Researcher: The target is Sb8: MPFPTLELLRQQCRIDSDNHTEDDLLDNYARAAIKRVENYLNRRLYEQAVPEGDPDGLLATDDVTLAIMLAVGYWYENREAQTLPTGFKALLEPYRFIPL

The starting antibody Fv is: VH: EVQLVQSGAEVKKPGESLKISCKGSGYSFTDYSIGWVRQMPGKGLEWMGMIKPGKSETYYSEKFKVQVTISADKSISTAYLQWSSLKASDTAMYYCARENKLRGRYYQYWGQGTLVTVSS VL: DIVMTQTPLSLSVTPGQPASISCRSSQSLLDDVGYSYLHWYLQKPGQSPQLLIYEASVQFSGVPDRFSGSGSGTDFTLKISRVEAEDVGVYYCMQGVQLPYTFGQGTKVEIK

In silico complex, binder last:
Amino acid sequence: MPFPTLELLRQQCRIDSDNHTEDDLLDNYARAAIKRVENYLNRRLYEQAVPEGDPDGLLATDDVTLAIMLAVGYWYENREAQTLPTGFKALLEPYRFIPL
Amino acid sequence: EVQLVQSGAEVKKPGESLKISCKGSGYSFTDYSIGWVRQMPGKGLEWMGMIKPGKSETYYSEKFKVQVTISADKSISTAYLQWSSLKASDTAMYYCARENKLRGRYYQYWGQGTLVTVSS
Amino acid sequence: DIVMTQTPLSLSVTPGQPASISCRSSQSLLDDVGYSYLHWYLQKPGQSPQLLIYEASVQFSGVPDRFSGSGSGTDFTLKISRVEAEDVGVYYCMQGVQLPYTFGQGTKVEIK
Repeated sequence: MPFPTLELLRQQCRIDSDNHTEDDLLDNYARAAIKRVENYLNRRLYEQAVPEGDPDGLLATDDVTLAIMLAVGYWYENREAQTLPTGFKALLEPYRFIPL
Repeated sequence: EVQLVQSGAEVKKPGESLKISCKGSGYSFTDYSIGWVRQMPGKGLEWMGMIKPGKSETYYSEKFKVQVTISADKSISTAYLQWSSLKASDTAMYYCARENKLRGRYYQYWGQGTLVTVSS
Repeated sequence: DIVMTQTPLSLSVTPGQPASISCRSSQSLLDDVGYSYLHWYLQKPGQSPQLLIYEASVQFSGVPDRFSGSGSGTDFTLKISRVEAEDVGVYYCMQGVQLPYTFGQGTKVEIK
């Protein structure tokens, strides 16, 4: 599954599908969430294919997409929060790359 | 499959108006911006501006701000670039491109280009 | 506007030899979360531009491994480890950090 679409992000945040007024905010939150996933996993995320030059990369999966959506929804409801939502790390833990 | 299909080549005279089109398919048209890029004969790429169709918001490079109008018709998933009065210097290839979201602001999908020739 | 300067503007390469293209920006291309919004495109003769590298170093899907990007801040490099006949065309860097987006002048790559 690719990165969340804006439609999925609107659904996560309970925003009407035809309401584009917060698209830029959702996009910024999703971009930050993707970065937080990459930092936690110590792996770069890819939407389509992991290139041969980055074998430690991770193709976005349903768990990664859900973690991104959880973070976006949490920040949307808690605009001053600096924390991650419950379950974010638990969804990602099986994919974590720990360098030897 | 995401596709951007542009209208066909145009041969015009100075002073004539023109509206060229870029039809997007295979994605949610209102969720992505469409940019317009000019390439004069033998020259490089120049970003002209873009439209965010969901908000009907347009942004222009200062060079092109009064030269062209960018618009869209959401009902047919089509973006437009138009001139009210063409000049010979408008002779160029014009590309539309869709901006990718979330990770970078790059053009992943490009139209095939529309050649506009303006000669007296 | 962010000025993007490419060097060289033209490059003749013997087949199988490496090629390197430099792109310098007039200001930093880092966004507020740490991604570099420097992208590389190839325009083959008679074709639309195609994306090669995004975010300075990320190879786009389907692009051969001989293409690689590097750099940060204001100095970026595209390398082709072994140039092939199908690699001829004009290479452009582009910044997407702020509007208006801007391209470098282009680097024409030819086989000699």

How does it sit?

Modeller: All structures and binding effects here are computed, not measured. Numbering runs sequentially along each chain. Heavy CDR-H3 lies against target F3, D27 and I34, while CDR-H1 and CDR-H2 form salt bridges with target R10 and D24. Light CDR-L1 gathers around target R31, and CDR-L2 meets target R44 and Y46.

Researcher: Would you expect heavy G54N/K101R to loosen the binder's hold?

Modeller: No, the predicted hold is about the same, so we keep the starting design. Both positions go from marginal contact to real interactions: heavy N54 hydrogen-bonds to the target H20 backbone, and heavy R101 pairs with target D27. Losses elsewhere, including heavy L102's backbone hydrogen bond, may cancel the gains.

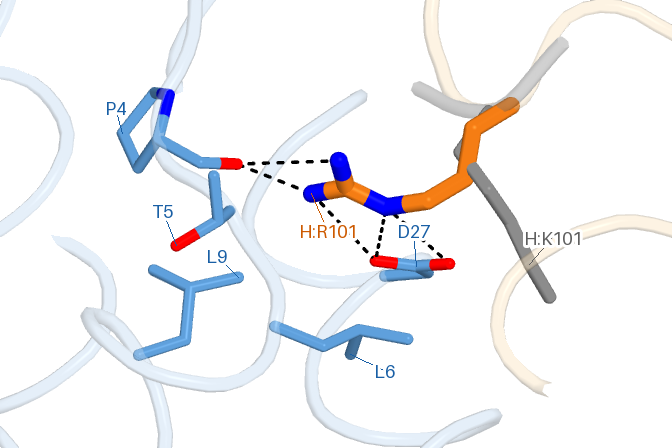
Heavy K101R near target P4, L6 and D27, with the old side chain gray, the new orange and target residues blue. Only one of the repeated predictions is pictured each time, with dashes for its possible hydrogen bonds; the text counts only contacts that most of the models share.

Researcher: Does light V33W/Y35K leave binding unchanged?

Modeller: No, predicted binding falls sharply. Light V33 rested on target R31 and A32, while light Y35 lay against target R31 and K35, hydrogen-bonding to E38 and the K35 backbone. The variant cannot be placed reliably, so either added bulk or the lost ring could be responsible.

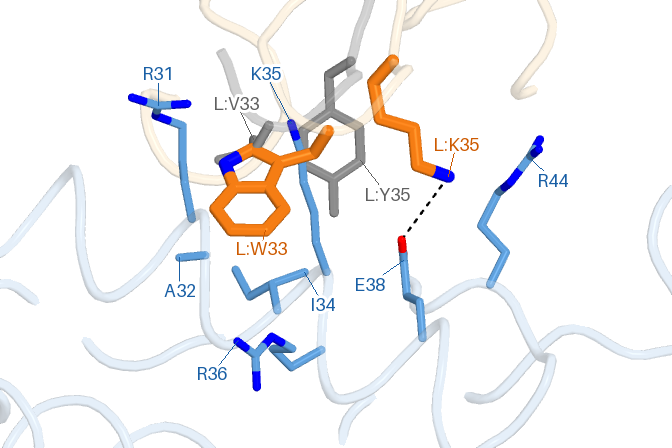
Light V33W/Y35K near target R31, A32, K35 and E38.

Researcher: Does heavy R103E reduce affinity?

Modeller: Yes, it reduces predicted affinity. The arginine lay against target F3 and I34 and paired with E38. The new pose is uncertain, but glutamate would plausibly turn that attraction into repulsion.

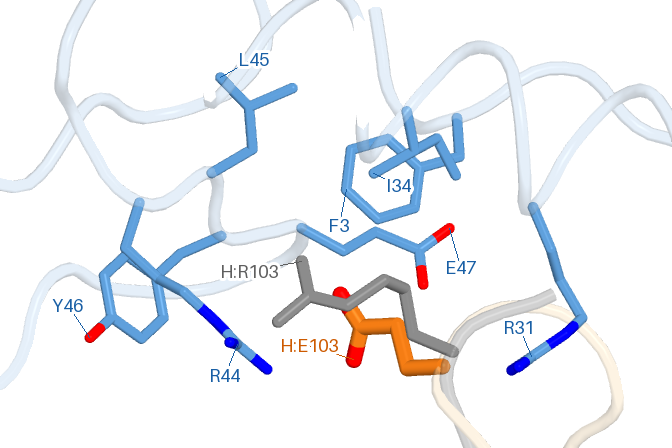
Heavy R103E near target F3, I34 and R44.

Researcher: Would you expect light D31S/Y37F to loosen the hold?

Modeller: Yes, the modelled hold loosens. Both original residues engaged target R31, through a salt bridge and a hydrogen bond respectively. Serine makes no lasting contact, and phenylalanine, lacking the hydroxyl, only grazes it. That arginine seems to want polar partners.

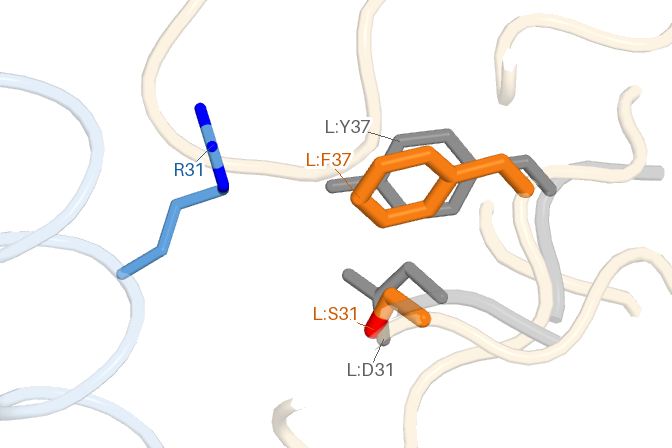
Light D31S/Y37F beside target R31.

Researcher: Does heavy R105Y/Q108H leave binding unchanged?

Modeller: Yes, predicted binding is roughly unchanged, and neither change is kept. Heavy Y105 removes a positive charge near target R31, lies against it and hydrogen-bonds to target D27. Heavy H108 loses a faint contact with target Q48. These apparently favorable contacts do not explain the flat result.

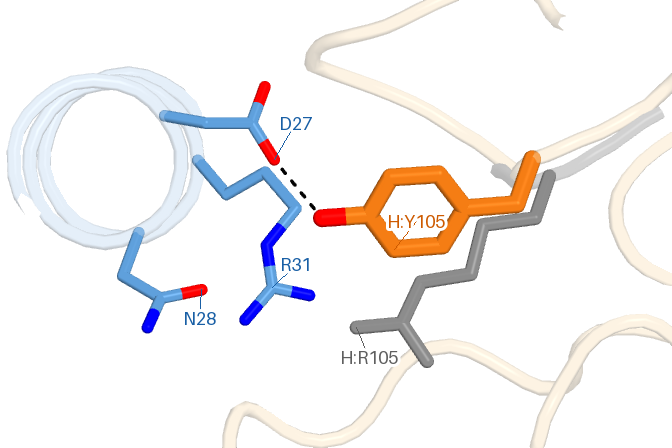
Heavy R105Y near target D27, N28 and R31.

Researcher: Does heavy L102G with light Y35G reduce affinity?

Modeller: Yes, computed affinity drops steeply. Glycines remove both the leucine touching target F3, D27 and I34 and the tyrosine spanning target R31, K35 and E38. No dependable pose emerges; lost packing and floppier loops may both contribute.

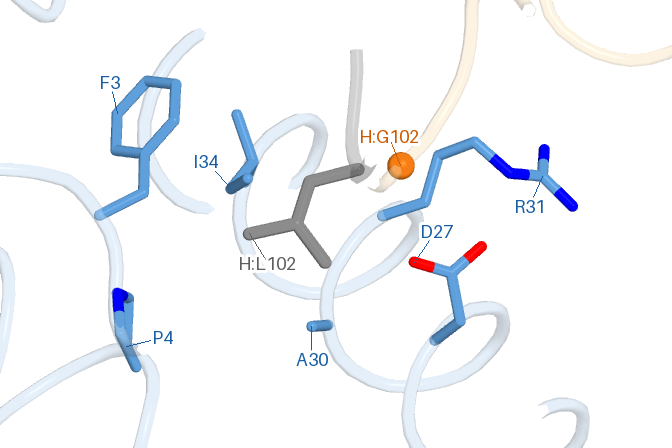
Heavy L102G, laid onto the earlier design's pose, near target F3, D27 and I34.

Researcher: Would you expect light D31T/Y35W to loosen the hold?

Modeller: Yes, the predicted hold is far looser. Threonine cannot keep the salt bridge to target R31, and tryptophan, though aromatic, is larger than tyrosine and has no hydroxyl to offer target E38. With the pose unresolved, these explanations are tentative.

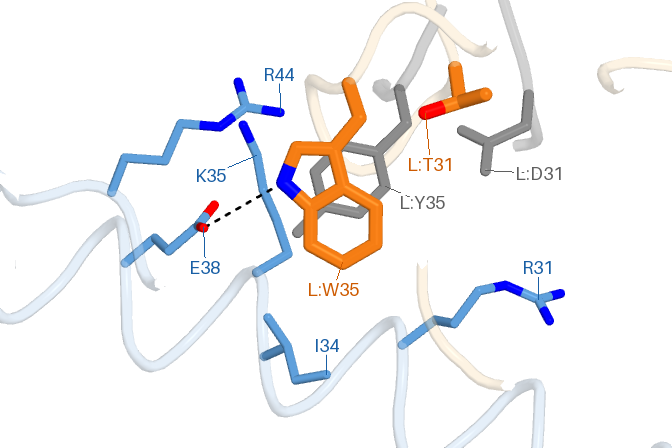
Light D31T/Y35W near target R31, K35 and E38.

Researcher: Does light V33Y/Y35R leave binding unchanged?

Modeller: No, modelled binding is much weaker, with no trustworthy placement. The original pair fitted against target R31, A32 and K35. Arginine may be repelled by that basic patch, and tyrosine may crowd the valine's space.

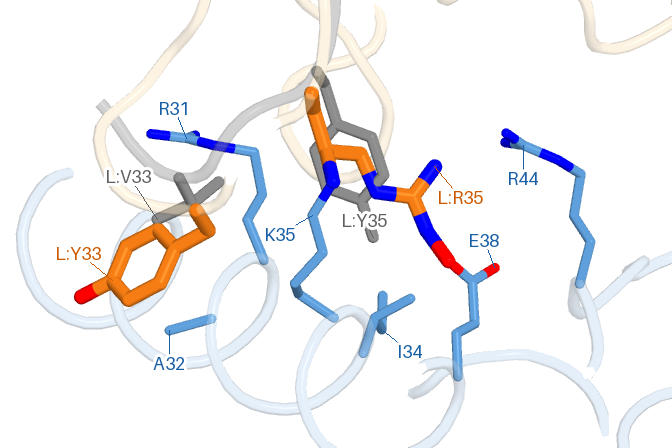
Light V33Y/Y35R near target R31, A32 and K35.

Researcher: Does heavy L102F reduce affinity?

Modeller: No, it raises predicted affinity, and this becomes the working design. Phenylalanine keeps leucine's contacts with target F3, D27 and I34, including the backbone hydrogen bond to D27, and also reaches target L6, L9 and A30. The larger ring probably fills this mostly hydrophobic patch better.

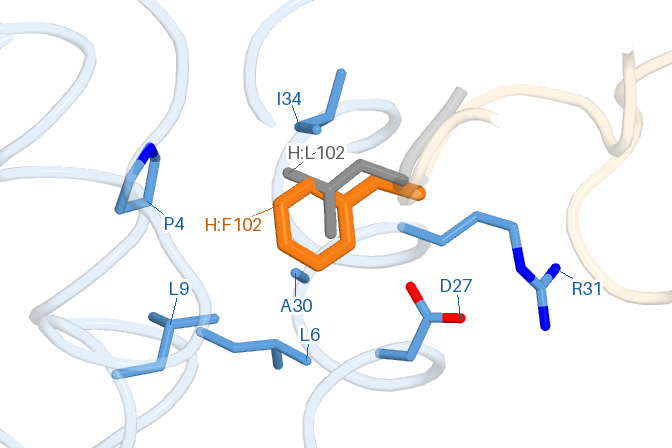
Heavy L102F near target L6, L9, A30 and I34.

Researcher: Would you expect heavy K55T/K101L to loosen the working design's hold?

Modeller: No, the predicted hold tightens, and both changes carry forward. Heavy T55 still rests on target H20, which heavy T30 now touches and hydrogen-bonds to. Heavy L101 settles against target L6, which lysine only brushed. Leucine plausibly suits that nonpolar neighbor, but this round cannot divide the credit.

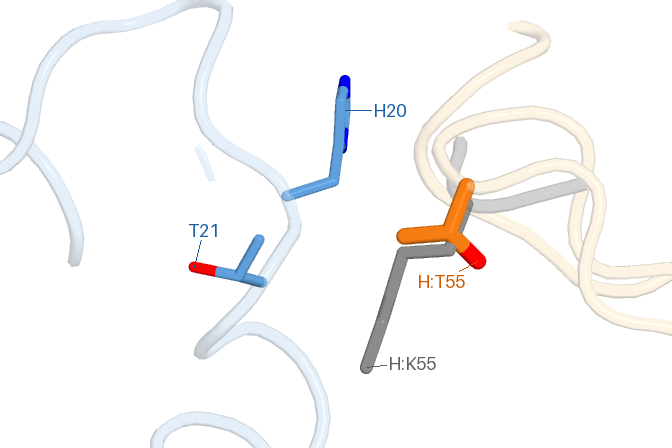
Heavy K55T near target H20 and T21.

Researcher: Does light S57D/V58F leave binding unchanged?

Modeller: No, computed binding goes up, and both join the working design. Where serine hardly reached target R44, light D57 makes a salt bridge and a backbone hydrogen bond. Light F58 covers target R44 and Y46, whereas valine in the preceding design covered only R44. Together these seem to outweigh the salt bridges lost from light D32 and E55.

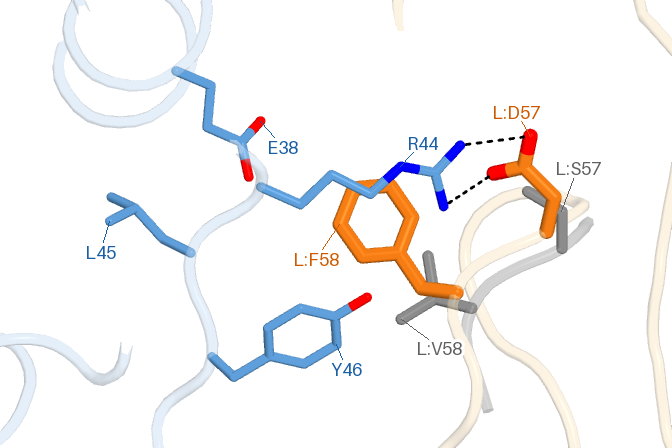
Light S57D/V58F near target R44 and Y46.

Researcher: Does heavy D31E with light F58Q reduce affinity?

Modeller: Yes, it reduces modelled affinity. Heavy E31 still pairs with target R10 but leaves L6, and heavy T30 lets go of target H20. Light Q58 touches and hydrogen-bonds to target Y46 but leaves R44. Lost packing at either site could explain the decline.

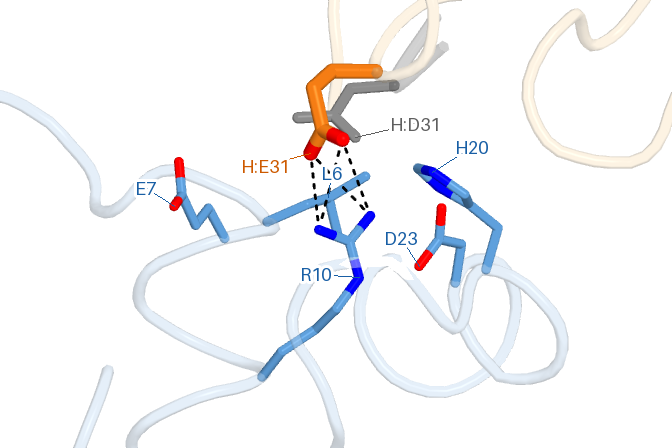
Heavy D31E near target L6, R10 and H20.

Researcher: Would you expect heavy L101Y with light D57S to loosen the hold?

Modeller: Yes, it is predicted to loosen. Tyrosine keeps the leucine's contact with target L6 but not the one it now has with D27. Serine hydrogen-bonds to target R44 but cannot supply aspartate's charge. Either loss may matter.

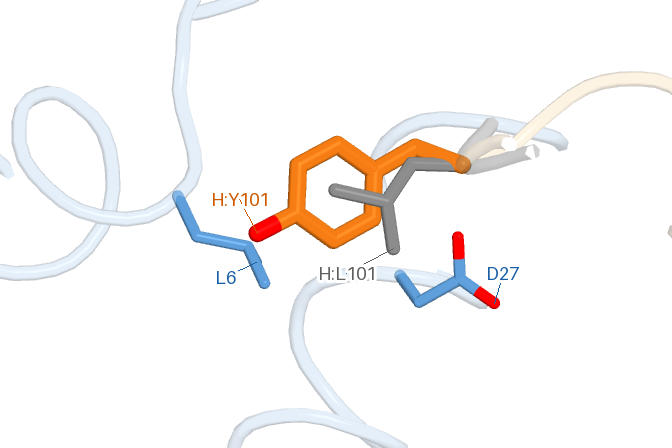
Heavy L101Y near target L6 and D27.

Researcher: Does light F58V/Q59R leave binding unchanged?

Modeller: No, predicted binding goes down. Valine still meets target R44 and Y46, but light D57 loses its backbone hydrogen bond to R44. Light R59 only skims target P51, where glutamine had rested. The loop may fit less snugly overall.

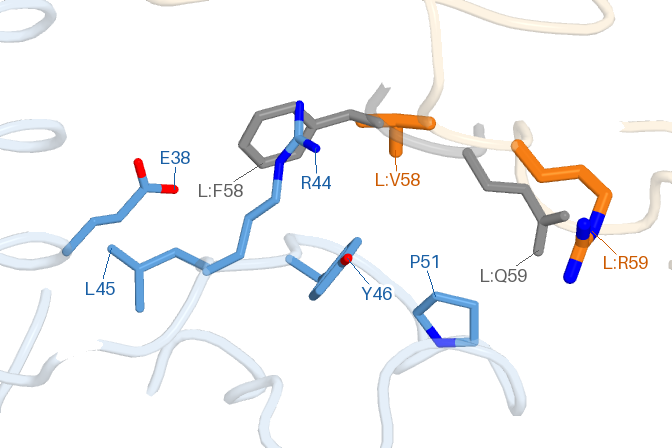
Light F58V/Q59R near target R44, Y46 and P51.

Researcher: Does heavy D31N/R103N reduce affinity?

Modeller: Yes, it greatly reduces predicted affinity. Heavy N31 stays on target L6 but trades the R10 salt bridge for hydrogen bonds to E7 and R10. Heavy N103 loses the bridge to target E38 and scarcely reaches F3 and I34. Short neutral amides appear poor substitutes for these charged residues.

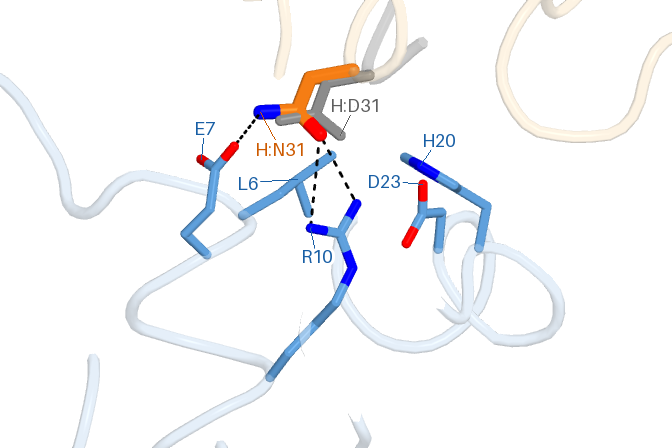
Heavy D31N near target L6, E7 and R10.

Researcher: Which design comes out best?

Modeller: The one carrying heavy K55T/K101L/L102F and light S57D/V58F. It is predicted to bind far better than the start, with a confidently modelled interface. Its sequence is: VH: EVQLVQSGAEVKKPGESLKISCKGSGYSFTDYSIGWVRQMPGKGLEWMGMIKPGTSETYYSEKFKVQVTISADKSISTAYLQWSSLKASDTAMYYCARENLFRGRYYQYWGQGTLVTVSS VL: DIVMTQTPLSLSVTPGQPASISCRSSQSLLDDVGYSYLHWYLQKPGQSPQLLIYEADFQFSGVPDRFSGSGSGTDFTLKISRVEAEDVGVYYCMQGVQLPYTFGQGTKVEIK

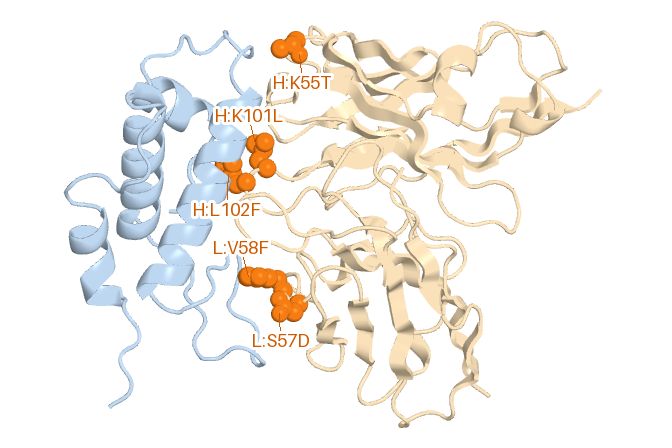
The final complex, with the target pale blue, the binder pale orange and side chains that differ from the start as orange spheres.

Researcher: What does this target want from a binder?

Modeller: The predictions favor a hydrophobic center flanked by matched charges. The clearest evidence, from single changes, supports phenylalanine at heavy 102, against target F3, L6, L9 and A30, and arginine at heavy 103, long enough to lie along target I34 and pair with E38.

Paired changes, less decisively, favor leucine at heavy 101 beside target L6, threonine at heavy 55 beside target H20, and aspartate at heavy 31 facing target R10. On the light chain they favor D57 and F58 against target R44 and Y46, Q59 against target P51, and keeping polar D31 and Y37 near target R31.

They also favor preserving light Y35: every variant replacing it fared far worse, though each carried another change. They argue against reversing or removing charges that face target R10 and E38, and against trading close packing for extra hydrogen bonds.